The target is the RapZ C-terminal domain-containing protein from Actinomycetes: MSRLIEVSSFGFGHDPAPAAHDVRDLRPFRDPHLSPEFRHMTAKDLKVRRTVMATPGVVNLVVSVLASVDAYLDAEYEGPVRIAVGCTGGRHRAPTVAIALHAVMSGFVDTARDMHPSLGALGVSYLGRGLSVSLSHRDIDKPVIQR
The starting binder, a 70-residue minibinder: MSEEDEEEAEALYERAERLIEGLPPEDRELVERALKEAKEGGLSPAERRLILRIVLKNIQRRLRRERRRQ

Predicted structure:
């Protein structure tokens, strides 16, 4: 039977982080919303996803989450492994990282490669792992949080 | 930039190439492509090292799974 990985994205500015085994705070990474080009876009657009994945440190964060998932898969607990990633608004950084995790662990190689070359390599290596991965975005359709 | 990270990434790449000999040809071709992309993708040595560690771990899991089916 395949193990279930539940990946979710959220915005700290909307509601508290959801319950999860691993919660990652992406607010320290550069916010593409500050660029006029991306202000009215979300991670649904590939341009946003590529910009987020090119941000220093973000690929390393993705790799660290993949290692964390394996730790929970190797543990005594046999239920779904729950991963939540958050940024301020839940529209750019967090949904991008969630999409990347989902694509890599599901072996959706072309989707992963389109976001960053290193994710393609990771996605190929996940073929045959037999993971079942779900993806949800709590706040991606909510209004931009003004400052 | 760390020479130690570059040397470790190259050693991991060489190890991965030896391990993929045990994979079916179609799977080997895909993994070889992924390893080439990781090396040539403009990643820092530290990034390459981290990604190659995950790639190797997944290859080893595939090989263990194939042995169990026999």
């Amino acid at each position: 039977m395949s193990r279930l990985i539940e990946v979710s994205s959220f915005g700290f500015g909307h509601d508290p982080a959801p319950a999860a085994h691993d919660v990652r705070d992406l607010r320290p990474f550069r916010d593409p919303h500050l660029s006029p080009e991306f202000r009215h876009m979300t991670a649904k657009d590939l341009k946003v996803r590529r910009t987020v994945m090119a941000t220093p440190g973000v690929v390393n964060l993705v790799v660290s989450v993949l290692a964390s998932v394996d730790a929970y898969l190797d543990a005594e607990y046999e239920g779904p492994v729950r991963i939540a990633v958050g940024c301020t608004g839940g529209r750019h950084r967090a949904p991008t990282v969630a999409i990347a995790l989902h694509a890599v662990m599901s072996g959706f190689v072309d989707t992963a490669r389109d976001m960053h070359p290193s994710l393609g390599a990771l996605g190929v290596s996940y073929l045959g792992r037999g993971l079942s991965v779900s993806l949800s975005h709590r706040d991606i359709d909510k209004p931009v949080i003004q400052r | 930039m760390s020479e130690e990270d570059e040397e470790e990434a190259e050693a991991l790449y060489e190890r991965a190439e030896r391990l993929i000999e045990g994979l079916p040809p179609e799977d080997r071709e895909l993994v070889e492509r992924a390893l080439k992309e990781a090396k040539e993708g403009g990643l820092s040595p530290a990034e390459r090292r981290l990604i190659l560690r995950i790639v190797l771990k997944n290859i080893q899991r595939r090989l263990r799974r194939e042995r169990r089916r026999q």
Structures and effects alike are computed from models of the interface; nothing here is measured by experiment.

What happens if the starting design, our first reference, takes two mutations, Leu43Met in the loop before helix 3 and Arg61Lys on helix 3? The pair is predicted to be harmless, with affinity about level, and the reference stays. Leu43 rests on the target's Ser118, while Met43 leans on Val59 and His116 instead. Arg61 has a salt bridge with Asp74 and lies against Arg129; Lys61 loses both contacts, though it stays near Arg129's like charge. Gains and losses are mixed, which may be why little changes.

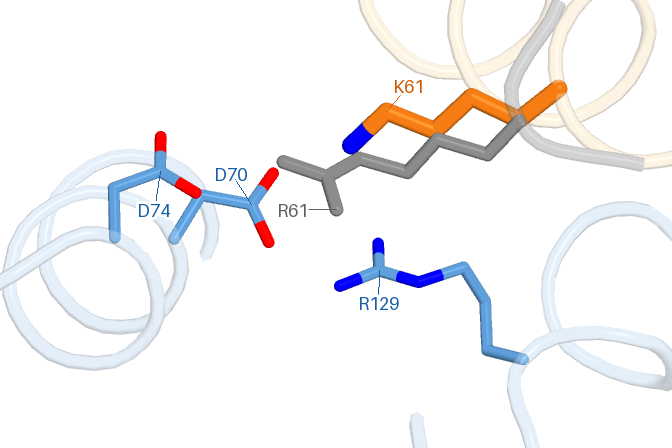
Arg61Lys, with the old side chain in gray, the new one in orange and the target's Asp70, Asp74 and Arg129 in blue. Each close-up shows one of several predicted models, with close polar atoms joined by dashes; only those that persist from model to model count as bonds in the text.

Can larger or longer side chains help, with Ala38Phe on helix 2 and Ile51Met on helix 3? Predicted affinity barely moves, so neither mutation is kept. Ala38 only grazes the target's Ala121, whereas Phe38 covers Ser118, Ala121 and Leu122. Met51 keeps Ile51's contacts with Ser118 and Leu122 and adds Val63. The extra contact brings no computed gain, perhaps because Lys57 loses its salt bridge with Asp70 in the same model.

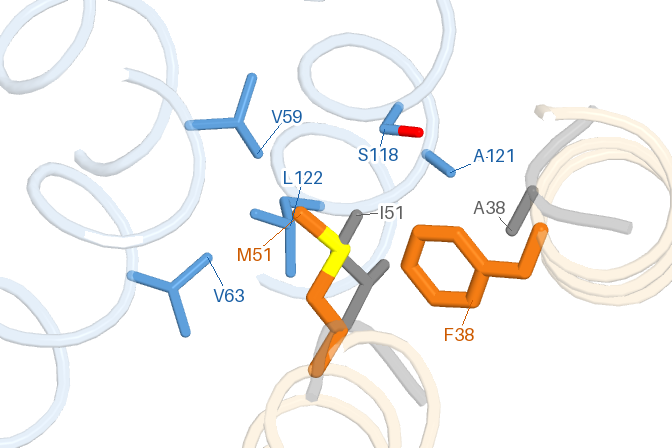
Ile51Met and Ala38Phe, near the target's Val59, Val63, Ser118, Ala121 and Leu122.

How does helix 3 take Glu47Arg together with Asn58Tyr? The design is computed to be strongly unfavorable, and the reference is unchanged. Glu47 has only a slight touch on the target's Asn60, but Asn58 hydrogen-bonds to Ser125 and Arg129 and also lies against Tyr126. The model places neither new side chain reliably, so there are no new contacts to compare. Tyr is much bulkier than Asn, which may not suit this polar spot.

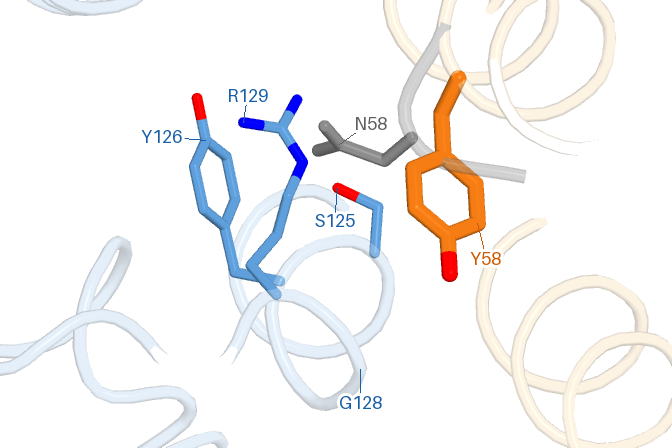
Asn58Tyr, with the target's Ser125, Tyr126, Gly128 and Arg129.

Is there room on helix 2 for Ala34Val, combined with Arg65His near the end of helix 3? Predicted affinity decreases, and both mutations are dropped. Ala34 sits against the target's Ala121 and Val124, and Arg65's side chain hydrogen-bonds to the backbone of Gly128. Neither replacement has a trustworthy position in the model. Val's added bulk or His's shorter reach could be at fault; the design cannot separate them.

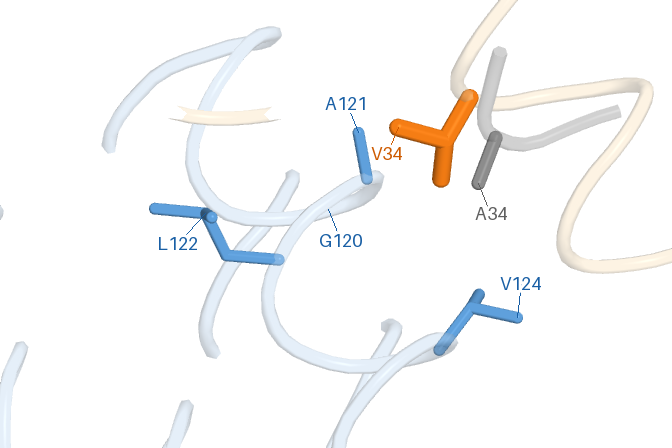
Ala34Val laid onto the earlier design's pose, with the target's Gly120, Ala121, Leu122 and Val124.

What do Leu30Gln on helix 2 and Val55Ile on helix 3 do together? They are predicted to be helpful, and the design carrying both becomes the reference. The contacts hardly show why: residue 30 lightly touches the target's Val124 and Leu127 before and after, and residue 55 stays against Ser125. Ile is slightly larger and greasier than Val, but that is only a possible contribution.

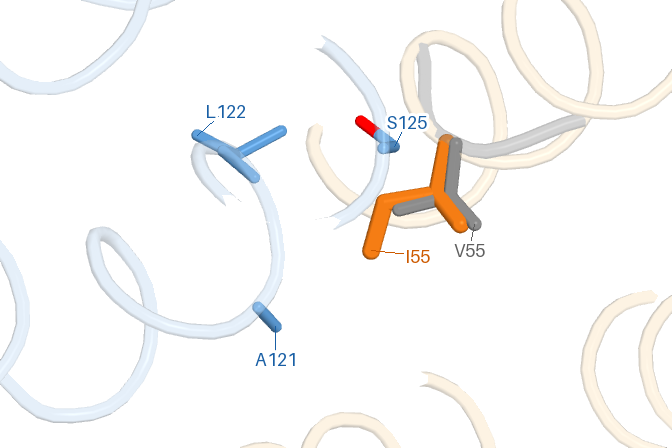
Val55Ile, beside the target's Ala121, Leu122 and Ser125.

Now helix 3 takes Lys57Arg and Arg61Trp: does swapping a charge for a large aromatic ring pay off? Predicted affinity increases greatly, and both mutations carry forward. Arg57 lightly touches the target's Ala67 as well as Asp70, the only one Lys57 reaches. Trp61 gives up Arg61's salt bridge with Asp74 but keeps contact with Arg129. A plausible reason is that Trp offers Arg129 a broad aromatic surface in place of a like charge, though the two mutations are not tested apart.

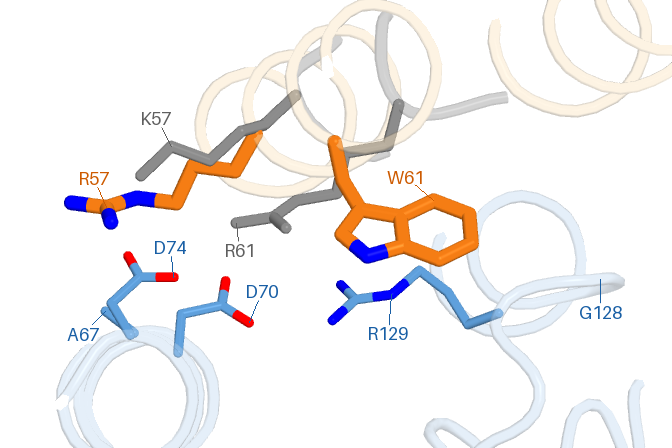
Arg61Trp and Lys57Arg, near the target's Ala67, Asp70, Asp74, Gly128 and Arg129.

Does Glu37 on helix 2 need its charge, if Glu37Gln is paired with a return to lysine, Arg57Lys? The combination is computed to be unfavorable, and the reference keeps Glu37 and Arg57. Glu37 forms a salt bridge with the target's Arg113 and touches Gly120 and Ala121; Gln37 keeps only Ala121. Lys57 has the same light contacts as Arg57. Neutral Gln cannot pair with Arg113's charge, which probably contributes.

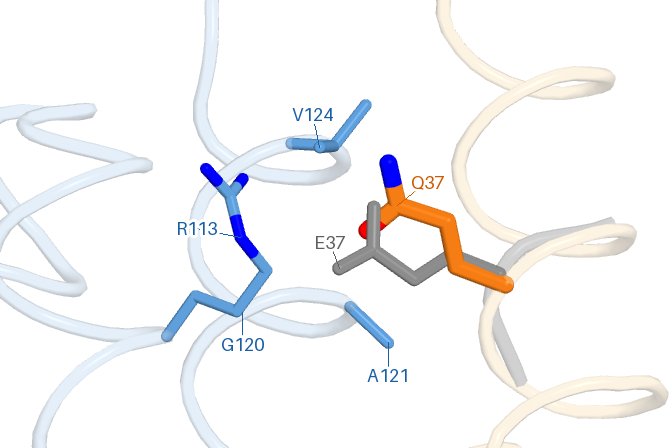
Glu37Gln, with the target's Arg113, Gly120, Ala121 and Val124.

What if one side chain grows and another shrinks, with Ala34Phe on helix 2 and Ile54Val on helix 3? The design is predicted to be very harmful and is set aside. Phe34 still meets the target's Val124 but loses Ser125, despite its size. Ile54 fills a greasy patch of Val63, Leu66, Ala67, Leu122 and Tyr126, of which Val54 reaches only the last two. Either the bulk at 34 or the shorter chain at 54 could be responsible.

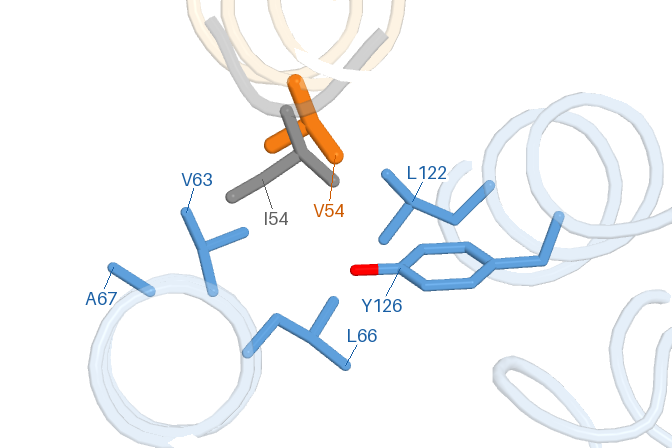
Ile54Val, beside the target's Val63, Leu66, Ala67, Leu122 and Tyr126.

Could a branched side chain fit better, as Ala34Ile, alongside Leu50Asp on helix 3? Predicted affinity drops sharply, and the reference holds. Ile34 keeps the target's Val124 and Ser125 and even adds Ala121. Leu50 lies against Asn60 and Val63, but Asp50 only brushes Val63. A charged side chain is a poor partner for greasy Val63, a likely part of the loss.

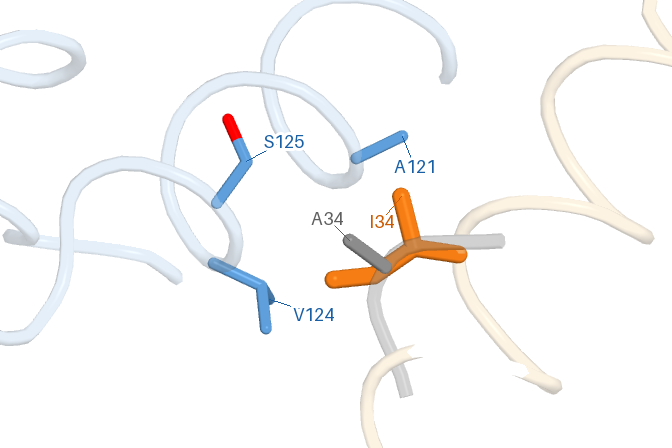
Ala34Ile, with the target's Ala121, Val124 and Ser125.

And on helix 3, what of Glu47Gln with Ile54Phe? Together they are computed to be highly unfavorable, so neither is adopted. Glu47 now hydrogen-bonds to the target's His116, while Gln47 merely touches it. Phe54 keeps Leu66, Leu122 and Tyr126 but loses Val63 and Ala67. The wide ring may fit this patch less well than Ile, although the change at 47 could matter as much.

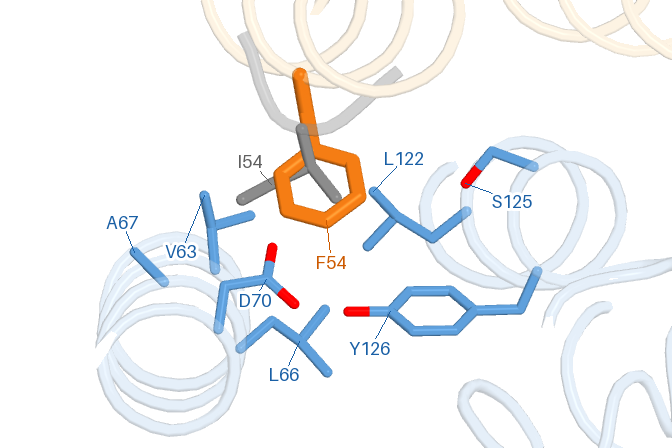
Ile54Phe, near the target's Val63, Leu66, Ala67, Asp70, Leu122, Ser125 and Tyr126.

Can Ile55Thr and Asn58Gln, neighbors on helix 3, make the surface more polar to advantage? Predicted affinity falls heavily, and the reference is untouched. Thr55 still rests on the target's Ser125. Gln58 hydrogen-bonds to Asp70, Tyr126 and Arg129, but gives up Asn58's hydrogen bonds to Ser125. The longer Gln finds other partners, so a count of hydrogen bonds alone does not explain the result.

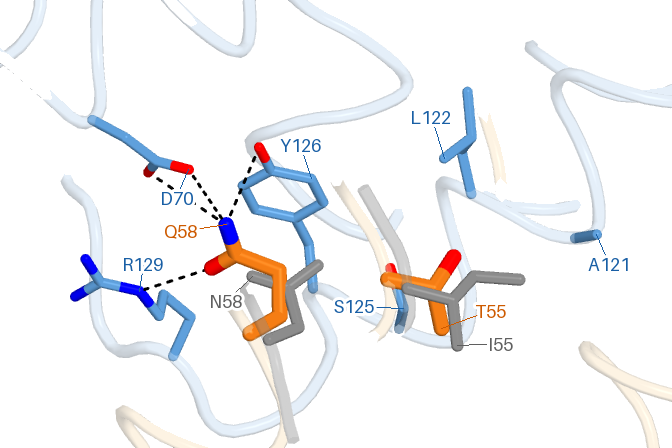
Asn58Gln and Ile55Thr, with the target's Asp70, Ala121, Leu122, Ser125, Tyr126 and Arg129.

What do Met1Asp, in the loop at the start of the chain, and Arg62Tyr, on helix 3, bring? The pair is predicted to be helpful, and the design with both is the new reference. Residue 1 has no steady contact with the target in either version. Arg62's side chain hydrogen-bonds to the backbone of Ser125 and Leu127; Tyr62's does so to Ser125, Gly128 and Arg129, and also lies against the last two. Tyr combines a ring with a polar hydroxyl, which may suit this stretch.

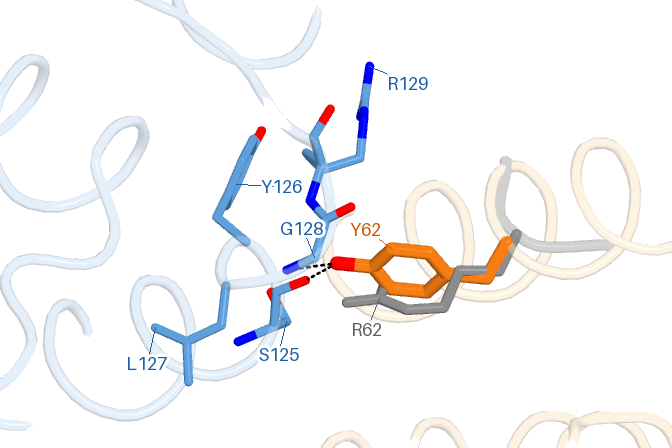
Arg62Tyr, beside the target's Ser125, Tyr126, Leu127, Gly128 and Arg129.

Does Ile54Val fare differently when its partner is Glu40Asn, on helix 2? This time the design is computed to be harmless, roughly level with the reference, which stays as it is. Residue 40 makes no steady contact before or after. Val54 loses the target's Leu66 and Ala67 but keeps Val63, Leu122 and Tyr126. Val is only slightly smaller than Ile and just as greasy, which may be why it is tolerated.

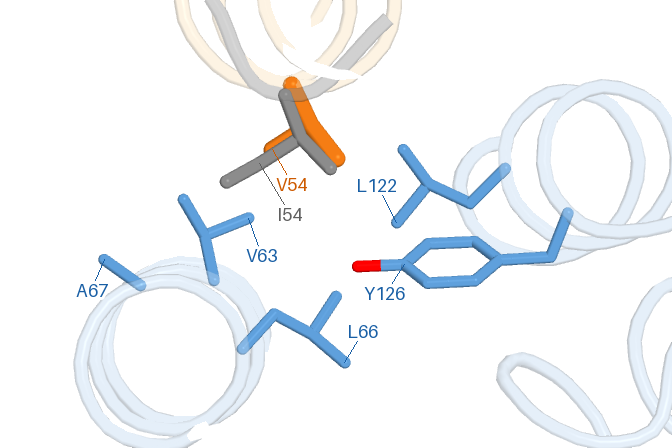
Ile54Val in this design, with the target's Val63, Leu66, Ala67, Leu122 and Tyr126.

What if helix 3 takes Glu47Leu and Trp61Tyr? The combination is predicted to be very harmful, and Glu47 and Trp61 remain. Leu47 trades the hydrogen bond to the target's His116 for contact with Val59, Asn60 and Val63. Tyr61 still meets Arg129, as Trp61 does. Leu's side chain cannot hydrogen-bond, so losing that link to His116 may outweigh the added greasy contact.

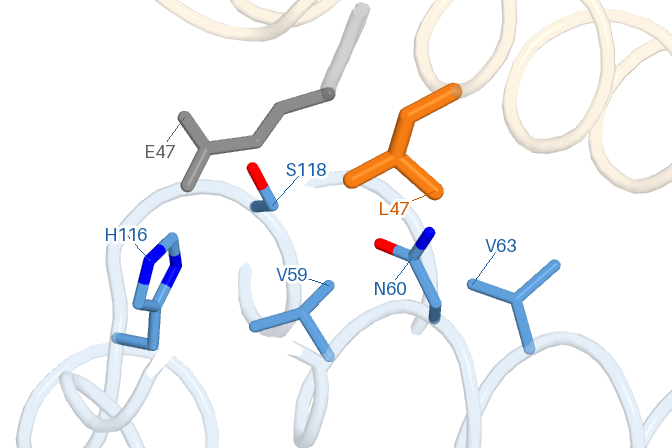
Glu47Leu, near the target's Val59, Asn60, Val63, His116 and Ser118.

How does helix 3 respond to Arg57His plus Asn58Asp? Computed affinity decreases greatly, and both are rejected. Arg57 has a salt bridge with the target's Asp70; Asn58 hydrogen-bonds to Ser125 and Arg129 and touches Tyr126. The new side chains have no dependable placement. His usually carries less positive charge than Arg, so a weaker pairing with Asp70 is one possible reason.

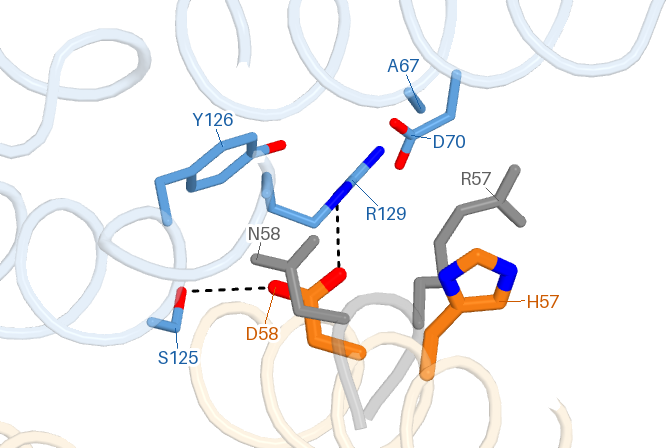
Asn58Asp and Arg57His, with the target's Ala67, Asp70, Ser125, Tyr126 and Arg129.

Would Ile54Tyr and Trp61Lys, again on helix 3, be accepted? They are computed to be strongly unfavorable, and the reference survives. Ile54 covers the target's Val63, Leu66, Ala67, Leu122 and Tyr126, while Trp61 lies against Arg129. Neither replacement can be placed with confidence. Lys61 would bring a positive charge back toward Arg129, which may hurt, as may Tyr's larger, more polar side chain at 54.

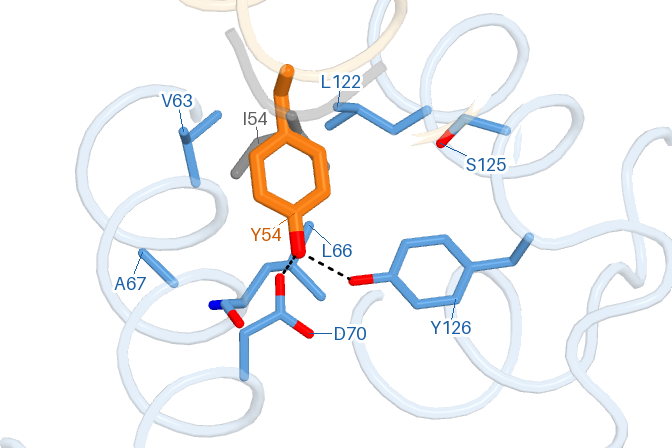
Ile54Tyr, beside the target's Val63, Leu66, Ala67, Asp70, Leu122, Ser125 and Tyr126.

Is charge alone enough at position 37, if Glu37Asp on helix 2 joins Tyr62Leu on helix 3? The design is predicted to be very harmful, and neither mutation is taken up. Asp37 keeps the salt bridge with the target's Arg113 and the contact with Ala121, but loses Gly120. Leu62 touches only Gly128, without Tyr62's hydrogen bonds or its contact with Arg129. Leu has no polar group to replace them, a likely part of the damage.

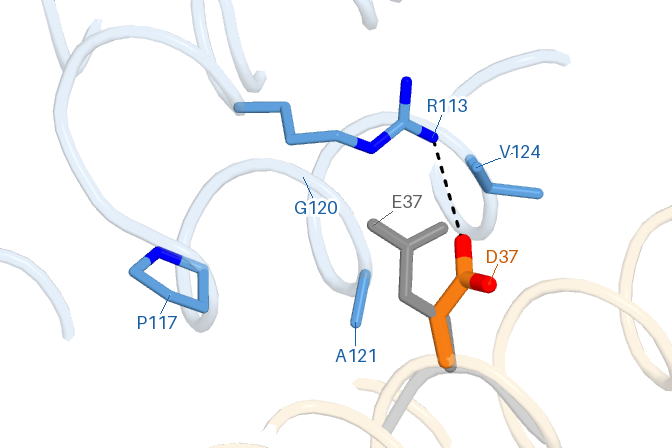
Glu37Asp, with the target's Arg113, Pro117, Gly120, Ala121 and Val124.

The best design overall is therefore the reference carrying Met1Asp, Leu30Gln, Val55Ile, Lys57Arg, Arg61Trp and Arg62Tyr, with predicted affinity far above the start: DSEEDEEEAEALYERAERLIEGLPPEDREQVERALKEAKEGGLSPAERRLILRIILRNIQWYLRRERRRQ

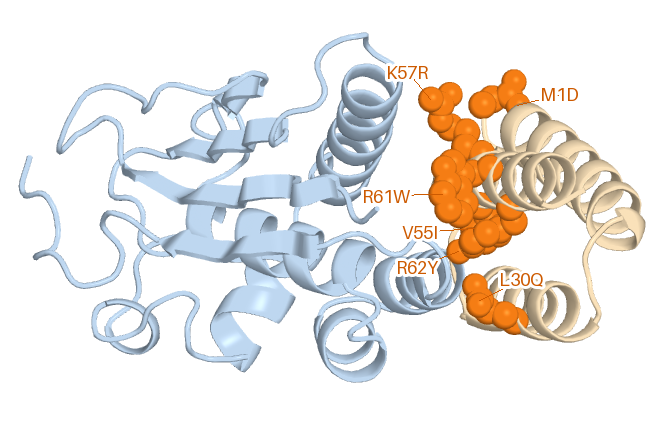
The whole final complex, target in pale blue and binder in pale orange, with the side chains that differ from the start as orange spheres.

What, then, does this target want from a binder? The predictions favor a greasy, medium-sized side chain at 54, against Val63, Leu66, Ala67, Leu122 and Tyr126: Ile serves well and Val can pass, while Phe and Tyr appear only in losing pairs. They favor keeping Leu50 beside Val63 and small Ala34 beside Val124 and Ser125, since every larger residue tried at 34 comes with a loss. Around the rim, they favor acids at 37 and 47, facing Arg113 and His116, and Arg57 facing Asp70. Near Arg129, Trp61 and Tyr62 belong to the winning designs, and Asn58 has no successful substitute. The things to avoid are bulk at 34, a charge at 50 and the loss of polar partners at 47, 58 and 62. Most of these lessons come from paired mutations, so they are leads to test one at a time, not settled rules.